Client: How does a binder grip a sheet rich in serine, threonine and alanine, with acidic loops alongside? Such small side chains offer little to wrap around. My target is an Ig-like domain-containing protein, and my binder is a nanobody.

Target sequence: MAKTAKQRKRSMAGFVGANGGTPLAPENSAAPEVTGTAQVGEELTASAGTWTGRPAPSLSYQWNRDGEPISGATANTYEPIEDDVGSPLTVTVTAANWSGTAAETSDPTANVAAAA

Starting nanobody: QVQLVESGGGLVQPGGSLRLSCAASGSTFHALMMGWYRQAPGKQRELVAHILTNGIAFYADSVKGRFTISRDNAKNTVYLQMNSLKPEDTAVYYCNEMRYKIINIRSGRFEIYTSWGQGTQVTVSS

A model of the two together, with the target as the first chain:
């Protein structure tokens, strides 16, 4: 596991704006985090983490079940469902600006518990 | 494996319009970003526009106000509406997508993949 490195997507297609300032592709300096109880019916919240970039990047979210993206789960909150029971959840945050795109994934939650 | 198929290119007169489509097969529900690049003969491939899953879009300065990118997540399709076309817009247009794969959930390791279509020719000729 120590030999496997996170592969970062870089885009080199950005351009400098008229007001100067060197464009900078997004870079993550603090990972996203999931808070809340990993349980059916309980809302989880994703923090975006900390991102640098010029211009400041726009963010989007994608929740994952056991490493597989959950279709339609693109808000910064997610309420686990029965299909999630027994699986850990993560959120991937994408940061994008004119200079590039980067993404970072949260640490996993506990395995989702069934409804109380 | 994601496969991207572009369509909608062709020959058009200056001032005309075209709409490009890029249909994806595989797991494009999980595309973090989809976009369009173009490459004119003898030039480097350049970004035209890209769009995030939440609909936020970015455009090259040379196309702002003339081109509009959109996506239909239900159809796994991204579109580029090109209006007020100029000869300088002549190029092969490539669809791309960025997606990820989580390699190890416990460590948080993941990889980002970019997929490219084969391209569709747009020619703007007086």
């Amino acid at each position: 596991m120590a030999k496997t490195a996170k592969q970062r997507k870089r885009s080199m297609a950005g351009f400098v704006g008229a007001n100067g300032g060197t464009p900078l592709a997004p870079e993550n300096s603090a990972a996203p985090e999931v808070t809340g109880t990993a349980q059916v019916g309980e809302e989880l919240t994703a923090s975006a983490g900390t991102w640098t970039g010029r211009p400041a990047p726009s963010l989007s979210y994608q929740w994952n079940r056991d490493g597989e993206p959950i279709s339609g789960a693109t808000a910064n909150t997610y309420e686990p469902i029965e299909d999630d029971v027994g699986s850990p959840l993560t959120v991937t945050v994408t940061a994008a600006n004119w200079s590039g795109t980067a993404a970072e994934t949260s640490d996993p939650t506990a395995n989702v518990a069934a409804a109380a | 494996q994601v496969q991207l198929v572009e369509s909608g290119g062709g020959l058009v007169q200056p001032g005309g319009s075209l709409r490009l489509s890029c249909a994806a097969s595989g797991s494009t529900f999980h595309a973090l970003m989809m976009g369009w690049y173009r490459q004119a003969p003898g030039k480097q491939r350049e970004l035209v526009a890209h769009i995030l899953t939440n609909g936020i879009a970015f455009y090259a300065d040379s196309v702002k106000g003339r081109f509009t990118i959109s996506r239909d997540n239900a159809k796994n399709t991204v579109y580029l509406q090109m209006n007020s076309l100029k000869p300088e817009d002549t190029a092969v247009y490539y669809c791309n997508e960025m997606r990820y794969k989580i390699i190890n959930i416990r460590s948080g390791r993941f990889e980002i993949y970019t997929s490219w279509g084969q391209g569709t020719q747009v020619t703007v000729s007086s």

Consultant: It has to balance burying surface against satisfying polar groups. Every structure and outcome here is computed, with no experimental confirmation. Numbering runs sequentially along each chain, without an antibody scheme, and "the parent" means the best design so far.

Client: I claim that arginine in place of Phe110, in CDR3, makes a better binder. Agree or disagree?

Consultant: Disagree; it is predicted to bind far worse. Phenylalanine lies against the target's Ala103, Glu104 and Thr105, whereas the variant finds no reliable placement. This strand probably suits a flat ring better than a flexible, charged chain.

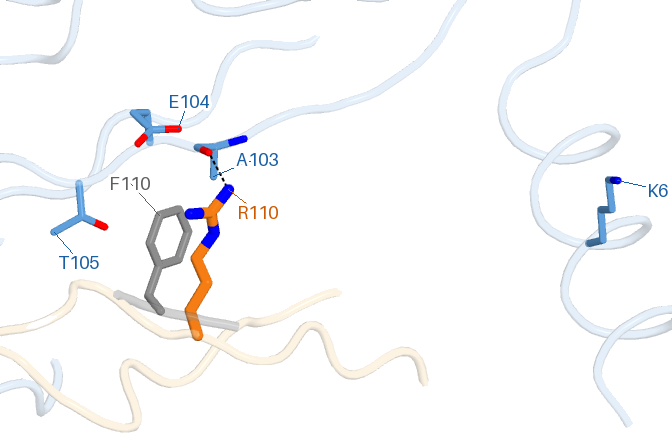
Arginine (orange) in place of Phe110 (gray), with target Ala103, Glu104 and Thr105 in blue. Only one of the repeated predictions is pictured each time, with dashes for its possible hydrogen bonds; some don't hold up in repeat predictions, and the text doesn't count them.

Client: Is arginine in place of Thr114, in CDR3, harmful or helpful?

Consultant: Helpful, in the prediction. Threonine has no lasting contact, while arginine hydrogen-bonds to the target's Thr101, including its backbone. The extra reach seems to matter. This design becomes the parent.

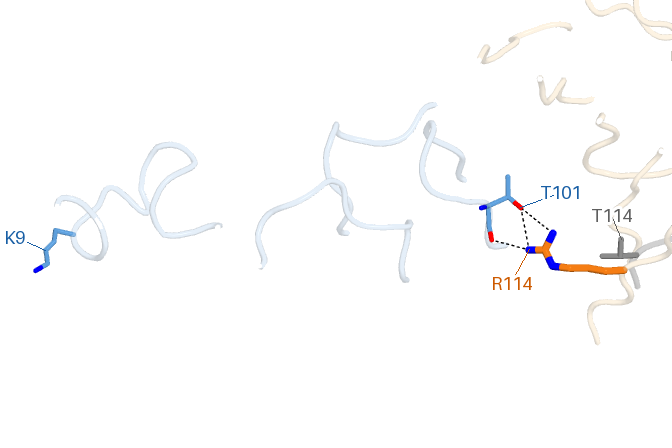
Arginine in place of Thr114, with target Lys9 and Thr101.

Client: Tell me whether tryptophan in place of Tyr100, in CDR3, gains or loses affinity.

Consultant: It loses a great deal of predicted affinity. Tyrosine hydrogen-bonds to target Asn64 and rests against it and Thr92. With tryptophan the complex becomes uncertain, perhaps through added bulk or the missing hydroxyl.

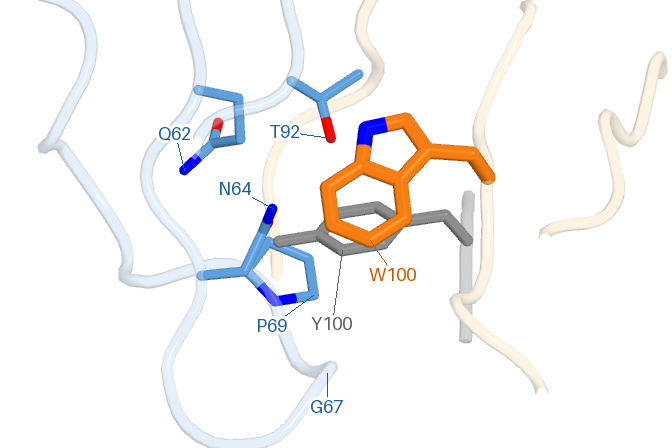
Tryptophan in place of Tyr100, with target Asn64 and Thr92.

Client: Histidine in place of Leu32, in CDR1, beats the parent. Agree or disagree?

Consultant: Disagree; modelled binding is much worse. Leucine touches target Thr92, but histidine keeps no consistent partner. Although binder Ala31 and Leu52 gain contacts, they apparently cannot replace that nonpolar fit.

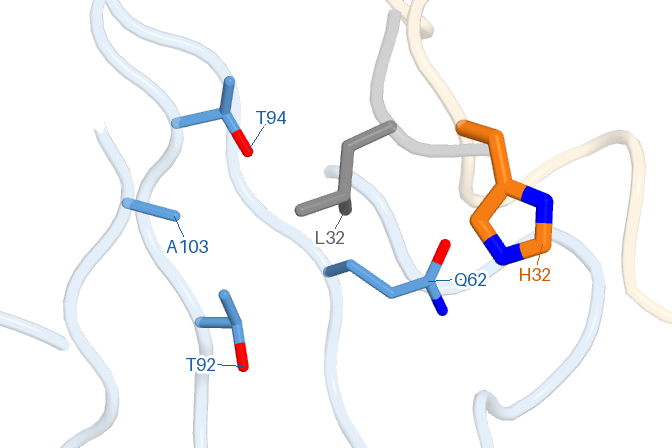
Histidine in place of Leu32, with target Thr92 and Thr94.

Client: Does aspartate in place of Met98, in CDR3, harm or help the complex?

Consultant: It harms the predicted complex badly. Methionine sits against target Thr101, which aspartate only grazes. The binder shifts, and its Arg114 loses a hydrogen bond to that threonine. A short carboxylate, costly to bury, seems ill suited here.

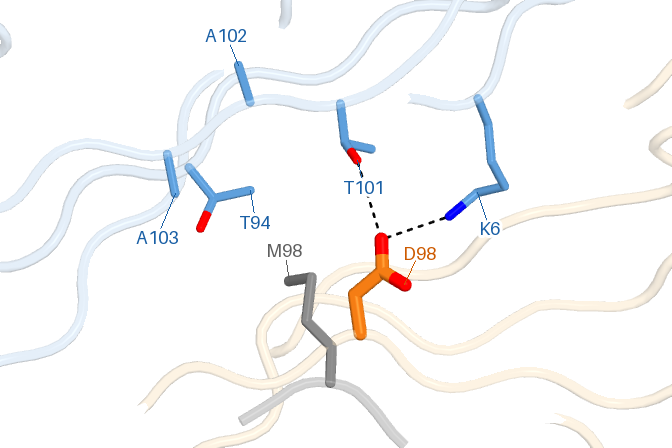
Aspartate in place of Met98, with target Thr101 and Ala102.

Client: Does tryptophan in place of Ile105, in CDR3, gain or lose affinity?

Consultant: Predicted affinity falls sharply. Isoleucine nestles among the target's Asp66, Gly67, Pro88 and Pro108, while the variant has no dependable binding arrangement. The indole may be too large for these loops.

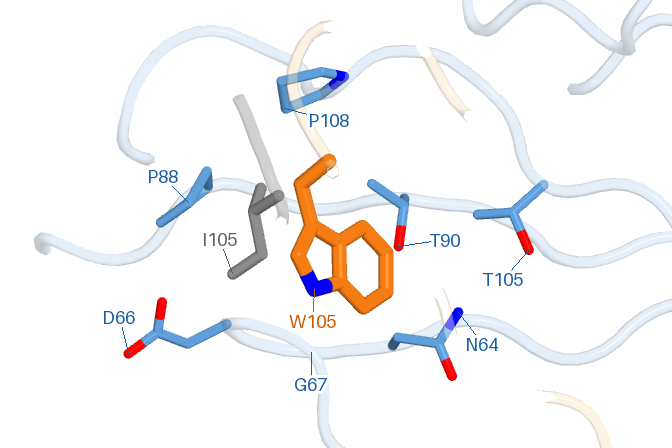
Tryptophan in place of Ile105, overlaid on the parent's pose, with target Asp66, Gly67, Pro88 and Pro108.

Client: Suppose I say valine in place of Ile105 makes a better binder. Do you agree?

Consultant: Yes, it is predicted to bind better. Valine keeps target Asp66 and Pro88 while letting go of Gly67 and Pro108, and binder His50 gains a hydrogen bond to the backbone of target Asn97. A smaller branched group may let the nanobody settle more comfortably. This is the new parent.

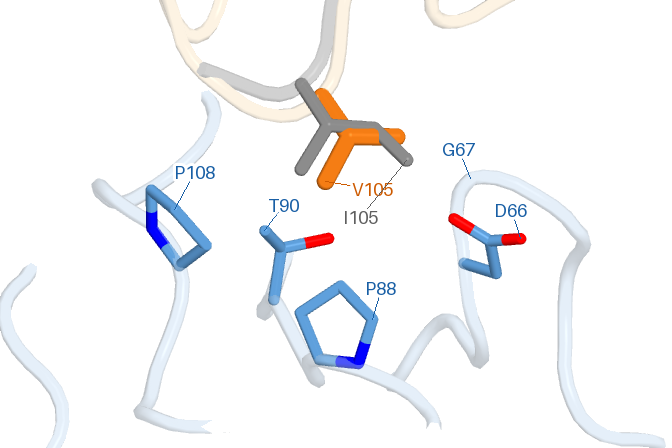
Valine in place of Ile105, with target Asp66, Gly67, Pro88 and Pro108.

Client: Is leucine in place of Met98 harmful or helpful?

Consultant: Harmful, as modelled. Methionine spans target Thr101 and Ala102, but leucine reaches only Thr101. Binder Leu32 leaves target Thr92, and binder His50 and Arg114 lose hydrogen bonds to the target backbone. Given the aspartate result too, methionine's length and flexibility probably count alongside its nonpolar character.

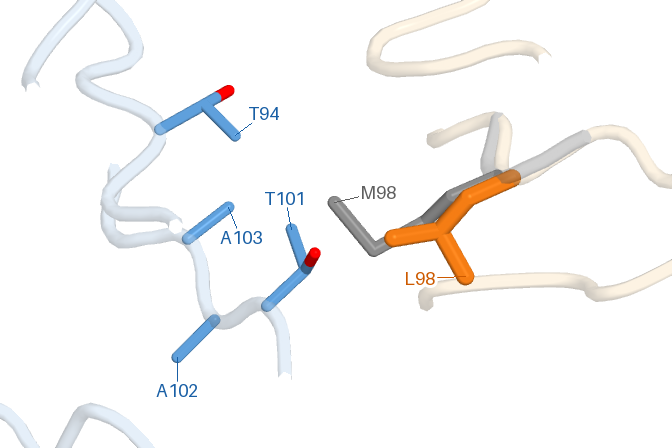
Leucine in place of Met98, with target Thr101 and Ala102.

Client: Tell me whether leucine in place of Ile103, in CDR3, gains or loses affinity.

Consultant: Neither; expected affinity is about the same. Neither side chain steadily engages the target, which plausibly explains the tolerance. The parent keeps isoleucine.

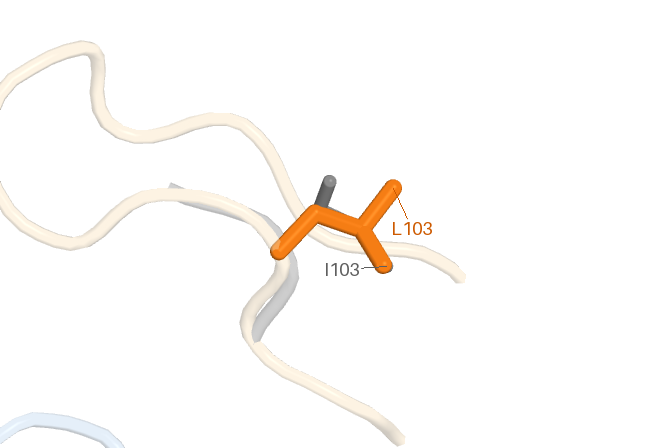
Leucine in place of Ile103, with no target residue close enough to draw.

Client: Serine in place of Tyr59, in CDR2, improves on the parent. Agree or disagree?

Consultant: Disagree; computed binding is far worse. Tyrosine only brushes target Trp98, serine has no stable contact, and binder Phe58 picks up target Ser58. These contacts don't explain so large a loss.

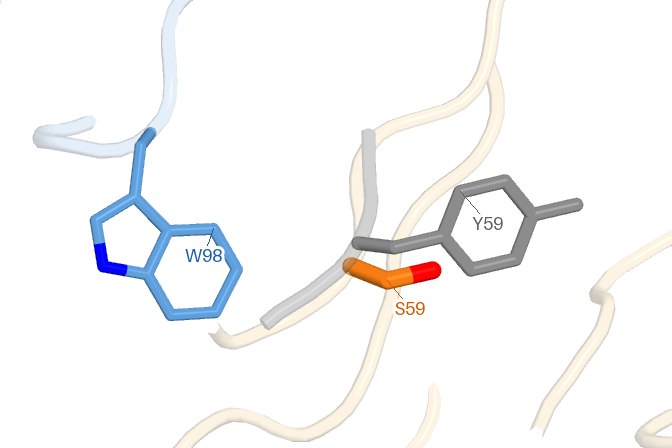
Serine in place of Tyr59, with target Trp98.

Client: Does aspartate in place of Arg114 harm or help?

Consultant: It harms predicted binding. Aspartate forms a salt bridge with target Arg10 but gives up both hydrogen bonds to target Thr101. Those seem worth more, even with added contacts from binder Leu52 and Tyr100. Arginine stays.

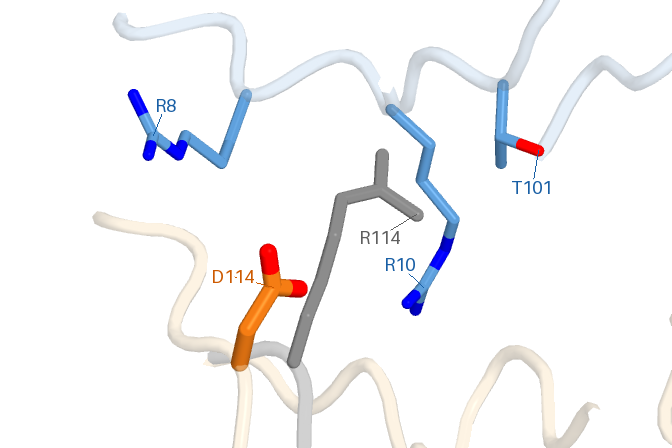
Aspartate in place of Arg114, with target Arg8, Arg10 and Thr101.

Client: Does affinity rise or fall with asparagine in place of Ile102, in CDR3?

Consultant: It is predicted to fall steeply. Isoleucine leans on target Asn64 and Gly67, and with asparagine the nanobody cannot be placed with confidence. Even this polar spot appears to prefer a nonpolar cover.

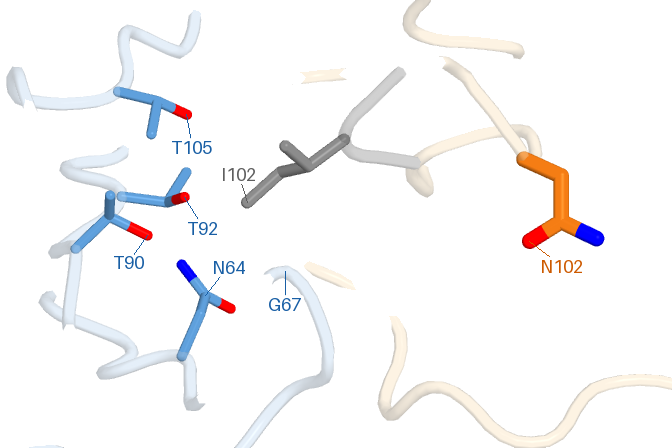
Asparagine in place of Ile102, overlaid on the parent's pose, with target Asn64 and Gly67.

Client: I claim tryptophan in place of Asn54, in CDR2, makes a better binder. Do you agree?

Consultant: No, it binds much worse in the prediction. Asparagine hydrogen-bonds to the backbone of target Leu59 and touches Ser60. Tryptophan meets target Thr74 instead, and the binder moves, its Arg106 gaining a hydrogen bond to target Asn111. The large ring may force a poorer seating.

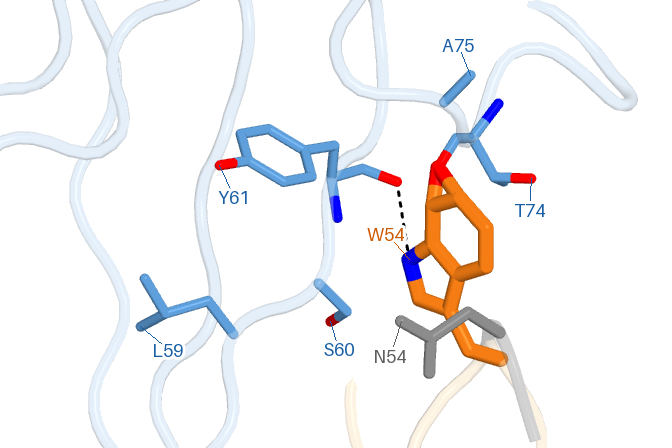
Tryptophan in place of Asn54, with target Leu59, Ser60 and Thr74.

Client: Is tyrosine in place of Met33, in CDR1, harmful or helpful?

Consultant: Helpful, as computed, so this design becomes the parent. Methionine touches target Thr101, while tyrosine covers Ala96 too. The binder shifts, its His30 hydrogen-bonding to target Glu68 and its Thr53 to the backbone of target Tyr61. Binder Leu52 trades target Ala96 for Ser58, and binder His50 and Asn54 lose their bonds to the target backbone. The broader cover and new bonds apparently outweigh those losses.

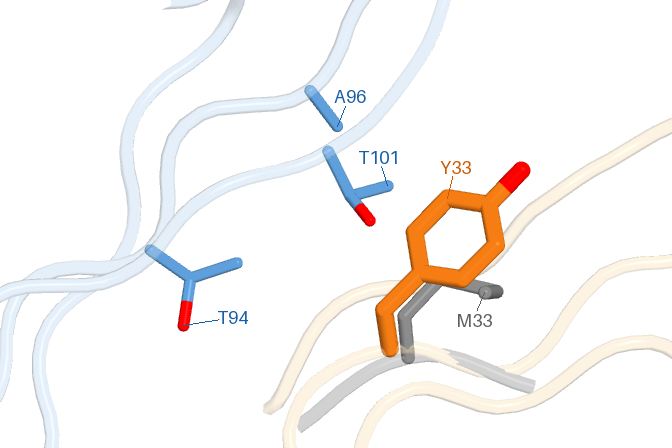
Tyrosine in place of Met33, with target Ala96 and Thr101.

Client: Tell me whether histidine in place of Tyr100 gains or loses affinity.

Consultant: It loses predicted affinity heavily. Histidine keeps touching target Thr92 and hydrogen-bonds to it, but abandons Asn64, and binder His30 loses its bond to target Glu68. Together with the tryptophan result, this suggests that tyrosine's shape and hydroxyl particularly suit target Asn64.

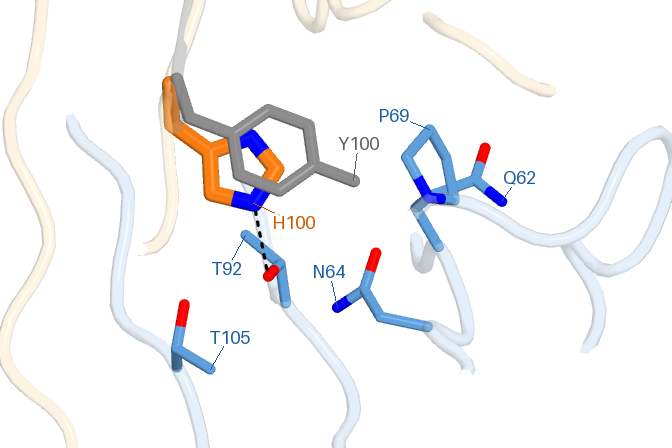
Histidine in place of Tyr100, with target Asn64 and Thr92.

Client: Which design is best overall?

Consultant: The one carrying Tyr33, Val105 and Arg114. It is predicted to bind far better than the starting nanobody, with a confidently modelled interface.

Its sequence: QVQLVESGGGLVQPGGSLRLSCAASGSTFHALYMGWYRQAPGKQRELVAHILTNGIAFYADSVKGRFTISRDNAKNTVYLQMNSLKPEDTAVYYCNEMRYKIINVRSGRFEIYRSWGQGTQVTVSS

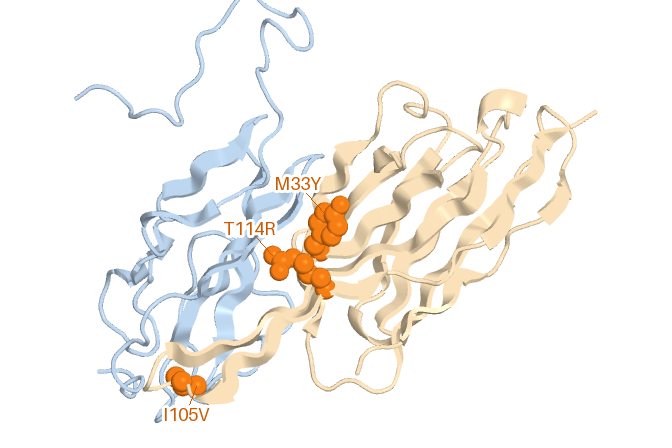
The whole final complex, with the target pale blue, the binder pale orange and the changed side chains as orange spheres.

Client: So what does this target want from a binder?

Consultant: The predictions favor closely sized nonpolar cover with a few well-placed hydrogen bonds, largely from CDR3. That means the binder's Phe110 ring along target Ala103 to Thr105, flexible Met98 over target Thr101 and Ala102, and branched Ile102 and compact Val105 around target Asn64 to Gly67. Binder Tyr100 supplies a hydrogen bond to target Asn64, and long Arg114 reaches the backbone of target Thr101. In CDR1, nonpolar Leu32 covers target Thr92 and Thr94, and aromatic Tyr33 covers target Ala96 and Thr101.

On the binder, the predictions argue against tryptophan at 54, 100 or 105, histidine at 100, leucine at 98, aspartate at 114, and the polar or charged replacements tried at 32, 98, 102 and 110. They also favor keeping Tyr59, since a residue with little target contact is not necessarily free to change.